The target is the catalytic subunit of a bacterial molybdopterin synthase.

Target sequence: MPVRIQTKDFDAGAEVAALRRDNPKVGAVASFIGVCRDANDGGAVTKMTLEHYPGMTEKALDKIVSEAKSRWEVMDVLVVHRVGELKPTDQIVLVVVTGAHRGEAFAACEFIMDYLKTRAPFWKKEETPLGARWVEARSSDDEAAQRWEPPKSSAA

Starting nanobody, numbered sequentially along the chain: EVQLVESGGGLVQPGGSLRLSCAASGFTFRIYLMSWVRQAPGKGLEWVSYITPGTDDTNYADSVKGRFTISRDNSKNTLYLQMNSLRAEDTASYYCARNGYVFGGLGVWGQGTLVTVSS

The predicted pose of the binder on its target:
């Protein structure tokens, strides 16, 4: 299954090896690991708790993976995303892409990460809608996702 | 500042209809997956529906499928929830949510709008 949602940590080296193992046509592997930091632009981070709605989250991420595979000729894609309690230094997400050549593997990997930032349906369990207000404004996430949008007019 | 402001809640009889709106500002609305969630009195949060950016694909919780319709208008930065055939069980505060991602921030929620379905 190309998308896994789990609470437990993952072994990125093992996942990368498994995805390329025994396939002599793989010439490139691109991967990204997202890690929980002790600081974000809004202040220090000591702990966060991520929630999701099982089934729905997997479908949303599957759609992102399918879009990446439709745009670039790549072979296998794996996305492993953690939920639940995360602390600084914890791994959060692994994206692995295999393909014949590095250019498409890198592009697909970066696209998947950029699209996750705006399309992944995760939320904090401890944040209540009554008192919660997100004050962090970051245009870089918007710009990263926007660069992958199809042209608004016909293909020229 | 990112803001989500819900409106359109109120008191309605069983079988009635309401249309909720969520005005979004401070971010590029058209590129985000948007959701409705609800919280009934004394209960936890329940996901209701989402709509994808770009393709406007929709998904619904089984409890509302066939009765509720999520939609968006990117030119007005507005998310909608059309609620038909309302039941007492739909009584809840309804929240508009922008899905966030762990590194760029967490999900953003509005203050909510109360829907009461009662005779």
């Amino acid at each position: 299954m190309p998308v896994r949602i789990q609470t437990k940590d993952f072994d990125a080296g093992a996942e990368v090896a498994a995805l390329r193992r025994d396939n002599p046509k793989v010439g490139a592997v691109a991967s990204f690991i997202g890690v929980c930091r002790d600081a974000n632009d809004g202040g220090a981070v000591t702990k966060m708790t991520l929630e999701h709605y099982p089934g729905m989250t997997e479908k949303a991420l599957d759609k992102i993976v399918s879009e990446a595979k439709s745009r670039w000729e790549v072979m296998d894609v794996l996305v492993v995303h953690r939920v639940g309690e995360l602390k600084p230094t914890d791994q959060i997400v692994l994206v692995v892409v295999t393909g014949a050549h590095r250019g498409e593997a890198f592009a697909a990997c970066e696209f998947i990460m950029d699209y996750l930032k705006t399309r992944a349906p995760f939320w904090k369990k401890e944040e209540t809608p009554l008192g919660a207000r997100w004050v962090e404004a970051r245009s870089s996430d918007d710009e990263a996702a926007q660069r992958w949008e199809p042209p608004k007019s016909s293909a020229a | 500042e990112v803001q989500l402001v819900e409106s359109g809640g109120g008191l309605v009889q069983p079988g009635g209809s309401l249309r909720l709106s969520c005005a979004a500002s401070g971010f590029t609305f058209r590129i985000y997956l948007m959701s409705w969630v609800r919280q009934a009195p004394g209960k936890g949060l329940e996901w209701v529906s989402y709509i994808t950016p770009g393709t406007d694909d929709t998904n619904y919780a089984d409890s509302v499928k066939g009765r509720f319709t999520i939609s968006r208008d990117n030119s007005k930065n507005t998310l909608y929830l059309q609620m038909n055939s309302l039941r007492a069980e739909d009584t809840a505060s309804y929240y508009c949510a922008r899905n966030g991602y762990v590194f760029g921030g967490l999900g953003v929620w509005g203050q909510g709008t109360l829907v009461t379905v009662s005779s």

Every structure and every effect on binding described here is computed rather than measured.

## Trial 1: Position 99

The first mutation is asparagine 99 to arginine, in the binder's CDR3. The starting design has no reliable placement on the target, so we cannot say what Asn99 touches. The mutation weakens predicted binding. The variant cannot be placed either, which leaves no contacts to explain the loss, and the starting design remains the parent sequence.

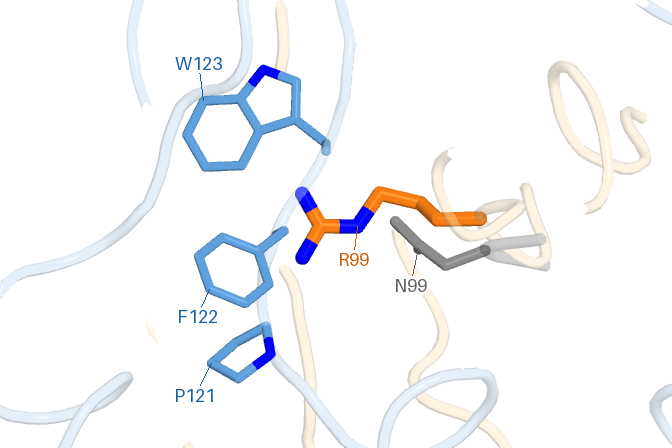
Asparagine 99 to arginine near target Pro121, Phe122 and Trp123, with the earlier binder superposed on the new pose, the old side chain gray, the new one orange and target residues blue. Each close-up shows one of several predicted models, with close polar atoms joined by dashes; the description keeps to bonds found in a majority of the models.

## Trial 2: Position 33

Next comes leucine 33 to asparagine in CDR1, again with no known partners for the old residue. With this polar replacement, predicted binding weakens. The docking stays too uncertain to suggest why, and Leu33 is retained.

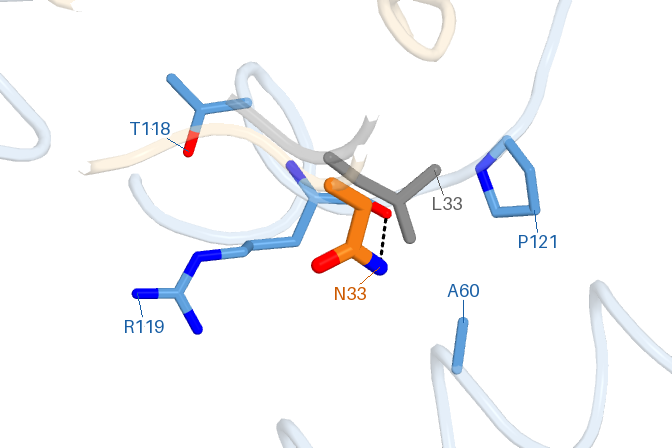
Leucine 33 to asparagine, with target Thr118, Arg119 and Pro121.

## Trial 3: Position 27

Phenylalanine 27 to valine shrinks a CDR1 side chain whose contacts are likewise unknown. Introduced into the binder, it improves the predicted affinity, and this variant becomes the parent sequence. The nanobody now has a credible pose, although Val27 makes no consistent contact with the target. The benefit is probably indirect, perhaps through the shape of the loop.

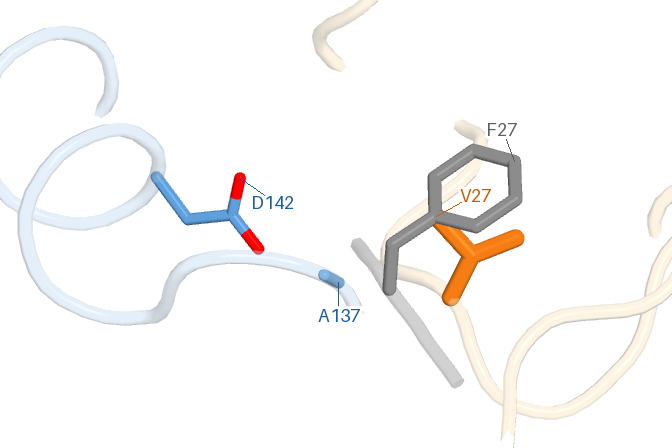
Phenylalanine 27 to valine, with target Ala137 and Asp142.

## Trial 4: Positions 31, 101 and 104

This trial combines isoleucine 31 to methionine in CDR1 with tyrosine 101 to leucine and glycine 104 to leucine in CDR3. Ile31 hydrogen-bonds through its backbone to target Arg119 and rests against Asp142, Gln146 and Glu149. Tyr101 hydrogen-bonds to target His81 and nestles among Leu116, Lys117, Ala120 and Phe122, while Gly104 only grazes the surface.

The combination greatly weakens predicted binding to the target, and the pose becomes uncertain. Losing the tyrosine's ring and hydroxyl is a plausible cause, but the mutations cannot be judged separately.

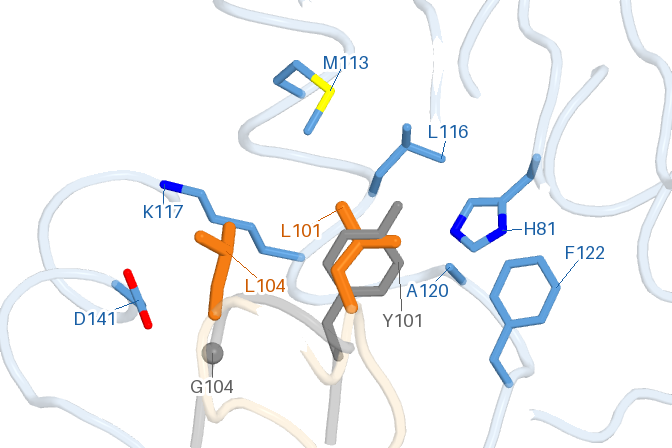
Tyrosine 101 and glycine 104 to leucine, with target His81, Leu116, Phe122 and Asp141.

## Trial 5: Positions 30, 32 and 58

The mutations are arginine 30 to isoleucine and tyrosine 32 to glutamate in CDR1, plus threonine 58 to leucine in CDR2. Arg30 forms a salt bridge with target Glu149, though it also lies near the positive Lys152. Tyr32 lies against target Thr118 and hydrogen-bonds to Asp142, and Thr58 has no regular partner.

With these mutations, predicted binding weakens sharply, and no dependable pose emerges. Removing the salt bridge and putting an acid near target Asp142 could both contribute.

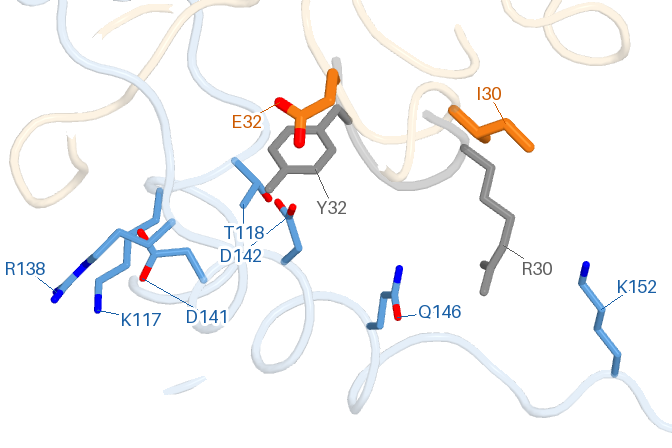
Tyrosine 32 to glutamate and arginine 30 to isoleucine, with target Thr118, Asp142 and Lys152.

## Trial 6: Positions 31, 33 and 106

Isoleucine 31 to valine and leucine 33 to aspartate in CDR1 accompany leucine 106 to histidine in CDR3. Ile31 has its backbone bond to target Arg119. Leu33 leans on that same arginine and pairs backbone to backbone with target Thr118, while Leu106 touches target Glu127 and Val135.

Introduced together, they give a severely compromised predicted affinity. The binder can no longer be placed reliably. Burying an aspartate where a leucine sat could be costly, though this trial does not isolate that effect.

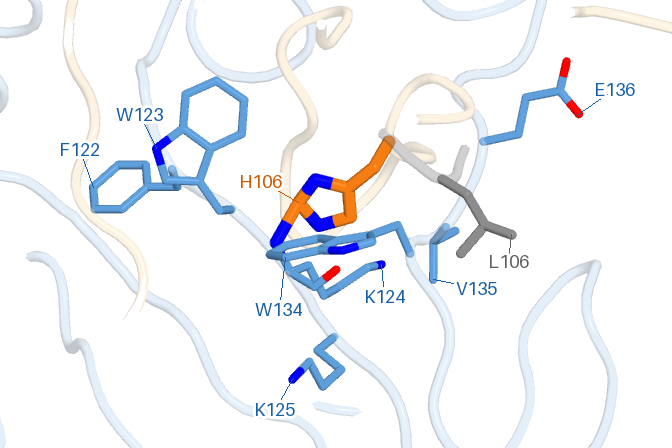
Leucine 106 to histidine, with target Trp123, Lys124 and Val135.

## Trial 7: Positions 28, 99 and 102

Here we have threonine 28 to aspartate in CDR1, with asparagine 99 to histidine and valine 102 to proline in CDR3. Thr28 hydrogen-bonds to target Asp142. Asn99 touches target Pro121 and bonds to the backbone of Phe122, and Val102 sits on target Met48, Leu50 and Ile92.

The set strengthens predicted binding to the target, and all three enter the parent sequence. His99 keeps the asparagine's interactions and also reaches target Trp123. Pro102 covers the same hydrophobic patch as the valine, and Asp28 has no lasting contact. The pose shifts, and framework Trp47 loses its packing against target Pro121 and Trp123. A ring that can both pack and hydrogen-bond makes His99 an attractive explanation, but the credit belongs to the group.

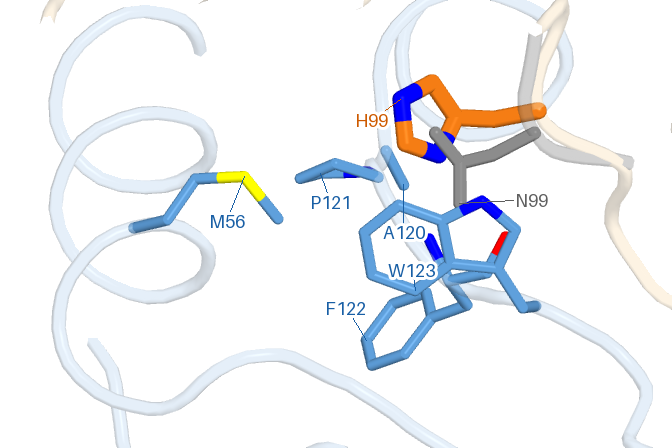
Asparagine 99 to histidine, with target Pro121, Phe122 and Trp123.

## Trial 8: Positions 99 and 107

Histidine 99 to methionine is paired with glycine 107 to proline, both in CDR3. His99 engages the target from Pro121 to Trp123, and the Gly107 backbone hydrogen-bonds to target Glu127.

The pair greatly weakens predicted binding. In a shifted pose, Met99 still touches target Trp123 and Pro107 touches target Glu127, but both hydrogen bonds are gone. Nonpolar contact seems a poor substitute for them.

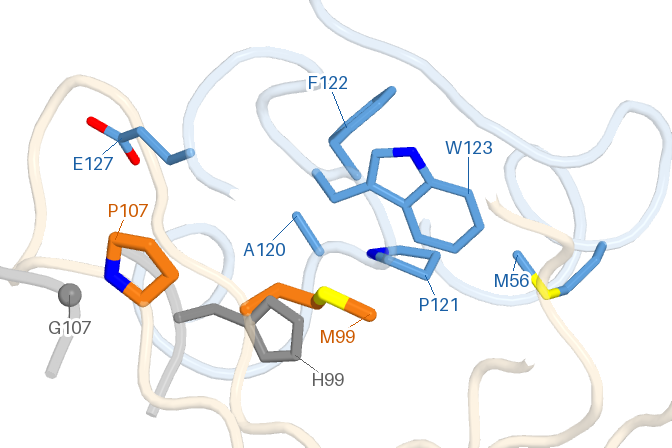
Histidine 99 to methionine and glycine 107 to proline, with target Phe122, Trp123 and Glu127.

## Trial 9: Positions 53, 99 and 101

Proline 53 to aspartate in CDR2 joins histidine 99 to tryptophan and tyrosine 101 to threonine. Pro53 rests on target Arg119, while His99 and Tyr101 bond to the target's Phe122 backbone and His81, respectively.

With these mutations, modelled binding falls steeply, and the pose is unresolved. Tryptophan may be too bulky for its site and threonine too short to replace tyrosine, but neither is tested alone.

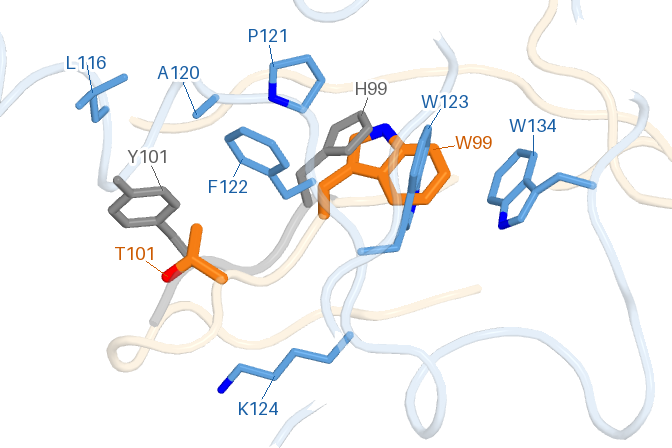
Tyrosine 101 to threonine and histidine 99 to tryptophan, overlaid on the parent's pose beside target Leu116, Phe122 and Trp123.

## Trial 10: Positions 50, 106 and 107

The mutations are tyrosine 50 to isoleucine in CDR2, with leucine 106 to phenylalanine and glycine 107 to leucine in CDR3. Tyr50 lies on Met56 and Ala60 of a target helix. Leu106 now only brushes target Glu127, the hydrogen-bond partner of Gly107.

Once in the binder, they give a much poorer computed affinity, with no trustworthy pose. Reduced packing on the helix and crowding in CDR3 are both possible reasons.

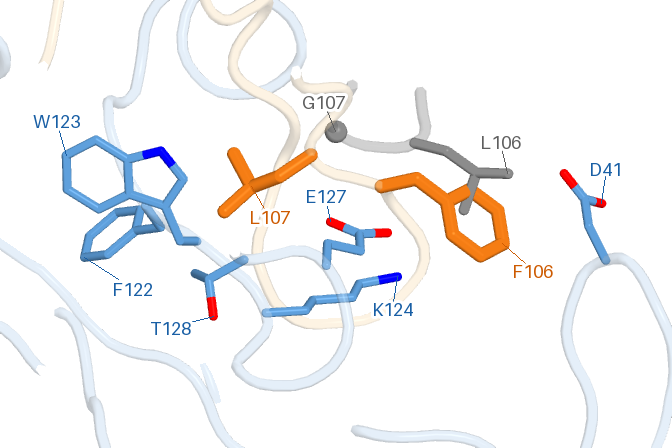
Leucine 106 to phenylalanine and glycine 107 to leucine, overlaid on the parent's pose beside target Trp123, Lys124 and Glu127.

## Trial 11: Positions 33, 53 and 102

Each CDR takes one mutation: leucine 33 to glutamine, proline 53 to isoleucine and proline 102 to serine. Leu33 and Pro53 both contact target Arg119, and Pro102 covers target Met48, Leu50 and Ile92.

The combination severely weakens predicted binding to the target. Without a reliable pose, we can only suspect that polar side chains suit these packing sites poorly, or that removing the prolines loosens the loops.

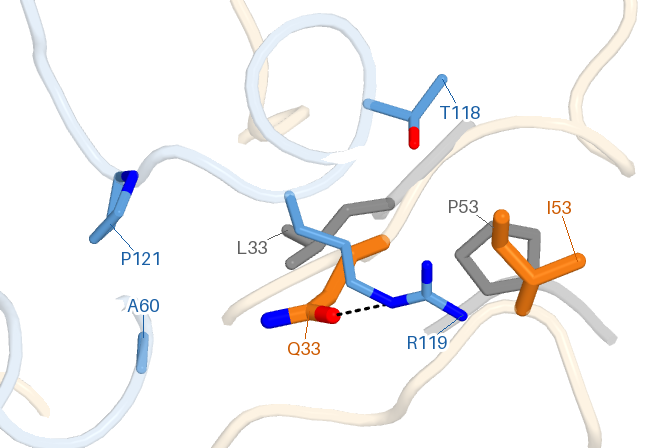
Leucine 33 to glutamine and proline 53 to isoleucine, with target Ala60, Thr118 and Arg119.

## Trial 12: Position 50

Tyrosine 50 to arginine replaces the ring lying on target Met56 and Ala60. This single mutation greatly weakens predicted binding and leaves the docking uncertain. That nonpolar patch probably prefers a ring to a flexible cation, particularly with target Lys59 and Lys63 on the same helix.

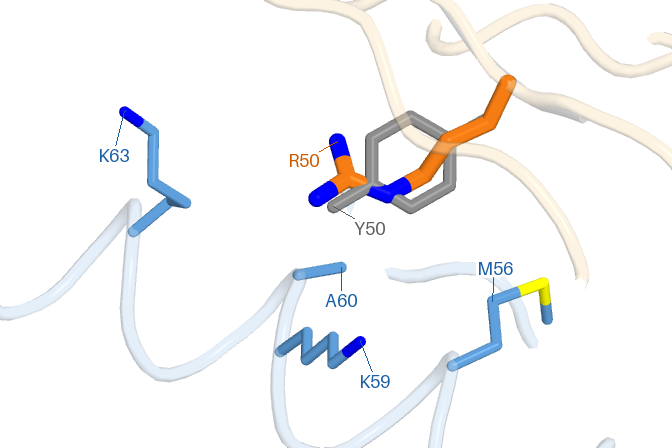
Tyrosine 50 to arginine, overlaid on the parent's pose beside target Met56, Lys59, Ala60 and Lys63.

## Trial 13: Isoleucine at 107

Glycine 107 to isoleucine adds a branched side chain where the binder's backbone bonds to target Glu127. With it, predicted binding weakens sharply.

Ile107 touches target Trp123, but the hydrogen bond disappears and the binder shifts. Tyr101 gains a backbone bond to target Lys117, Pro102 trades target Met48 and Ile92 for Phe122, and binder Phe103 leaves target Gly34. The added bulk appears to unseat CDR3.

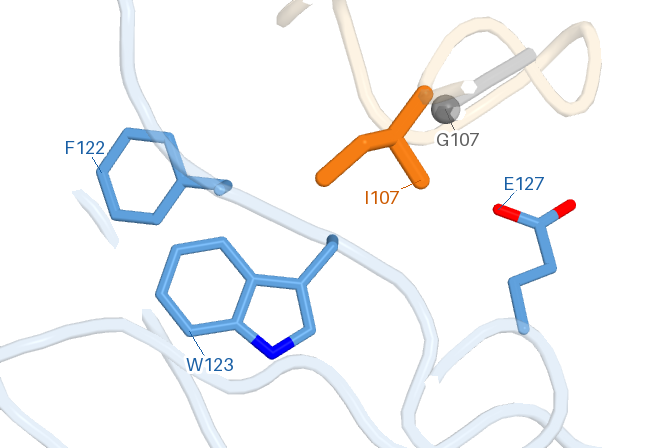
Glycine 107 to isoleucine, with target Phe122, Trp123 and Glu127.

## Trial 14: Proline at 107

Glycine 107 to proline now comes alone, at the same link to target Glu127. Introduced into the binder, it lowers the predicted affinity. Pro107 makes no stable contact with the target. Proline lacks an amide hydrogen and restricts the backbone, but isoleucine also loses the bond, so glycine's small size and flexibility are probably what matter.

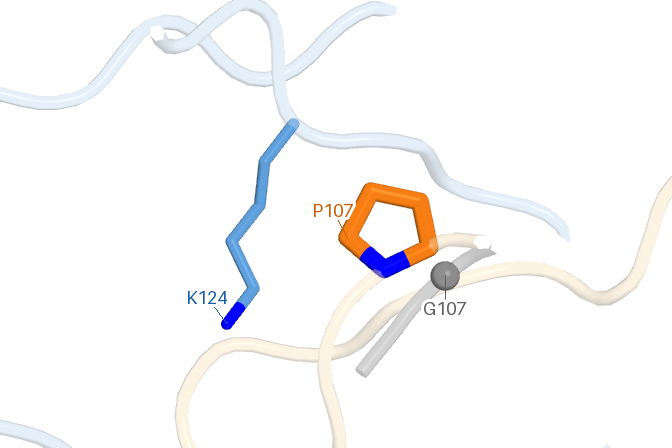
Glycine 107 to proline near target Lys124, with the earlier binder superposed on the new pose.

## Trial 15: Positions 52 and 55

Threonine 52 to methionine and threonine 55 to aspartate alter CDR2 residues that have no persistent target contact. The pair strengthens predicted binding to the target, and both join the parent sequence.

Met52 reaches target Ala60, Lys63 and Arg119, and Asp55 forms a salt bridge with that lysine. Binder Ile31 also recovers its backbone bond to target Arg119. Longer reach and complementary charge probably add interactions where there were none to lose, though their shares cannot be separated.

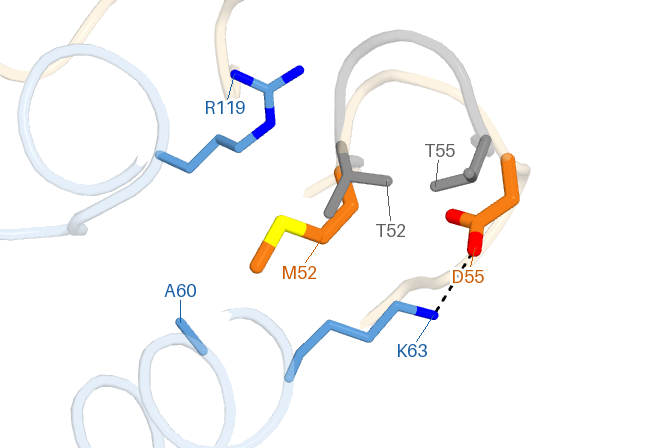
Threonine 52 to methionine and threonine 55 to aspartate, with target Ala60, Lys63 and Arg119.

## Trial 16: Positions 50, 55 and 103

Tyrosine 50 to asparagine and aspartate 55 to glutamate come with phenylalanine 103 to serine in CDR3. Tyr50 covers target Met56 and Ala60, Asp55 pairs with target Lys63, and Phe103 sits among target Gly34, Val35, Ile92, Val93 and Lys117.

With these mutations, predicted binding weakens greatly. Asn50 only skims target Met56, and neither Glu55 nor Ser103 holds a contact. Framework Lys65 is no longer close to target Lys59, but the lost aromatic packing and salt bridge probably outweigh any relief from that repulsion.

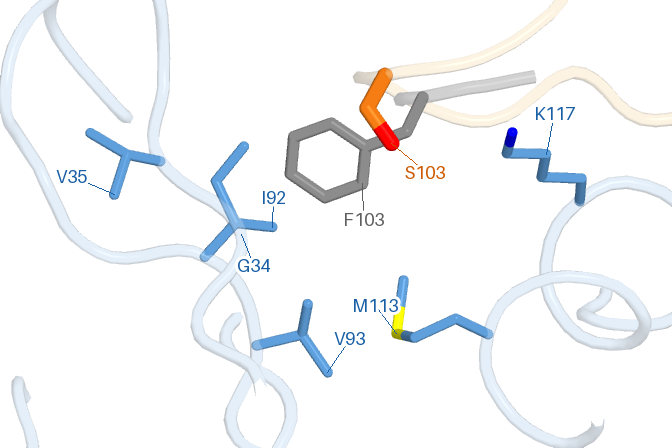
Phenylalanine 103 to serine, with target Gly34, Val35, Ile92 and Val93.

## Trial 17: Lysine at 99

Histidine 99 to lysine replaces the ring that contacts target Pro121 and Trp123 and bonds to the Phe122 backbone. Introduced alone, it gives a much lower predicted affinity, so His99 stays.

Lys99 bonds instead to the backbone of target Ala120 and lies along Ala120, Pro121 and Phe122. Both it and framework Trp109 lose touch with target Trp123. Binder Asn59 gains contact with target Met56, and binder Lys65 again clears target Lys59, but these do not compensate. As with methionine, the likely problem is that lysine fails to combine the Phe122 bond with packing against Trp123.

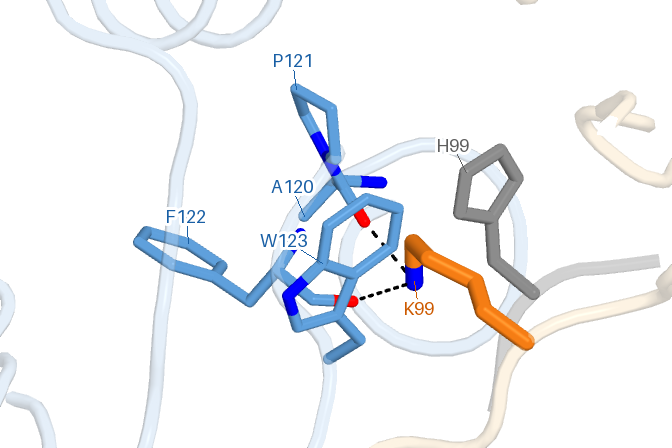
Histidine 99 to lysine, with target Ala120, Pro121, Phe122 and Trp123.

## What the predictions favor

The best design comes from trial 15 and is predicted to bind far better than the start, with a confidently modelled interface. It carries Val27, Asp28, Met52, Asp55, His99 and Pro102.

Final sequence: EVQLVESGGGLVQPGGSLRLSCAASGVDFRIYLMSWVRQAPGKGLEWVSYIMPGDDDTNYADSVKGRFTISRDNSKNTLYLQMNSLRAEDTASYYCARHGYPFGGLGVWGQGTLVTVSS

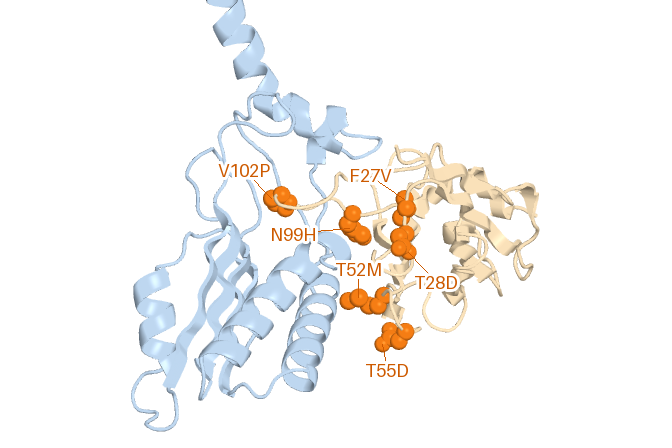
The final complex, with the target pale blue, the binder pale orange and side chains that differ from the start as orange spheres.

In CDR3, the predictions favor histidine at 99 against target Pro121 to Trp123, and glycine at 107 for the backbone bond to target Glu127. Single mutations support both. Contacts and grouped mutations also point to tyrosine at 101 for target His81, a compact nonpolar residue at 102 for target Met48 and Leu50, and an aromatic ring at 103 for target Val35, Ile92 and Val93.

In CDR2, they favor tyrosine at 50, a long nonpolar side chain at 52 and aspartate at 55, which joins binder Asp57 in pairing with target Lys63. In CDR1, residues 31 to 33 hold target Thr118 and Arg119 through backbone bonds and packing, with leucine preferred at 33, while valine at 27 seems to help indirectly. Framework Leu45, Trp47, Tyr95 and Trp109 complete the interface around target Tyr53, Met56, Trp123, Thr128 and Pro129.

The predictions disfavor replacing Gly107, putting lysine or arginine at 99 or arginine at 50, and exchanging the interface's aromatic and nonpolar side chains for small polar ones.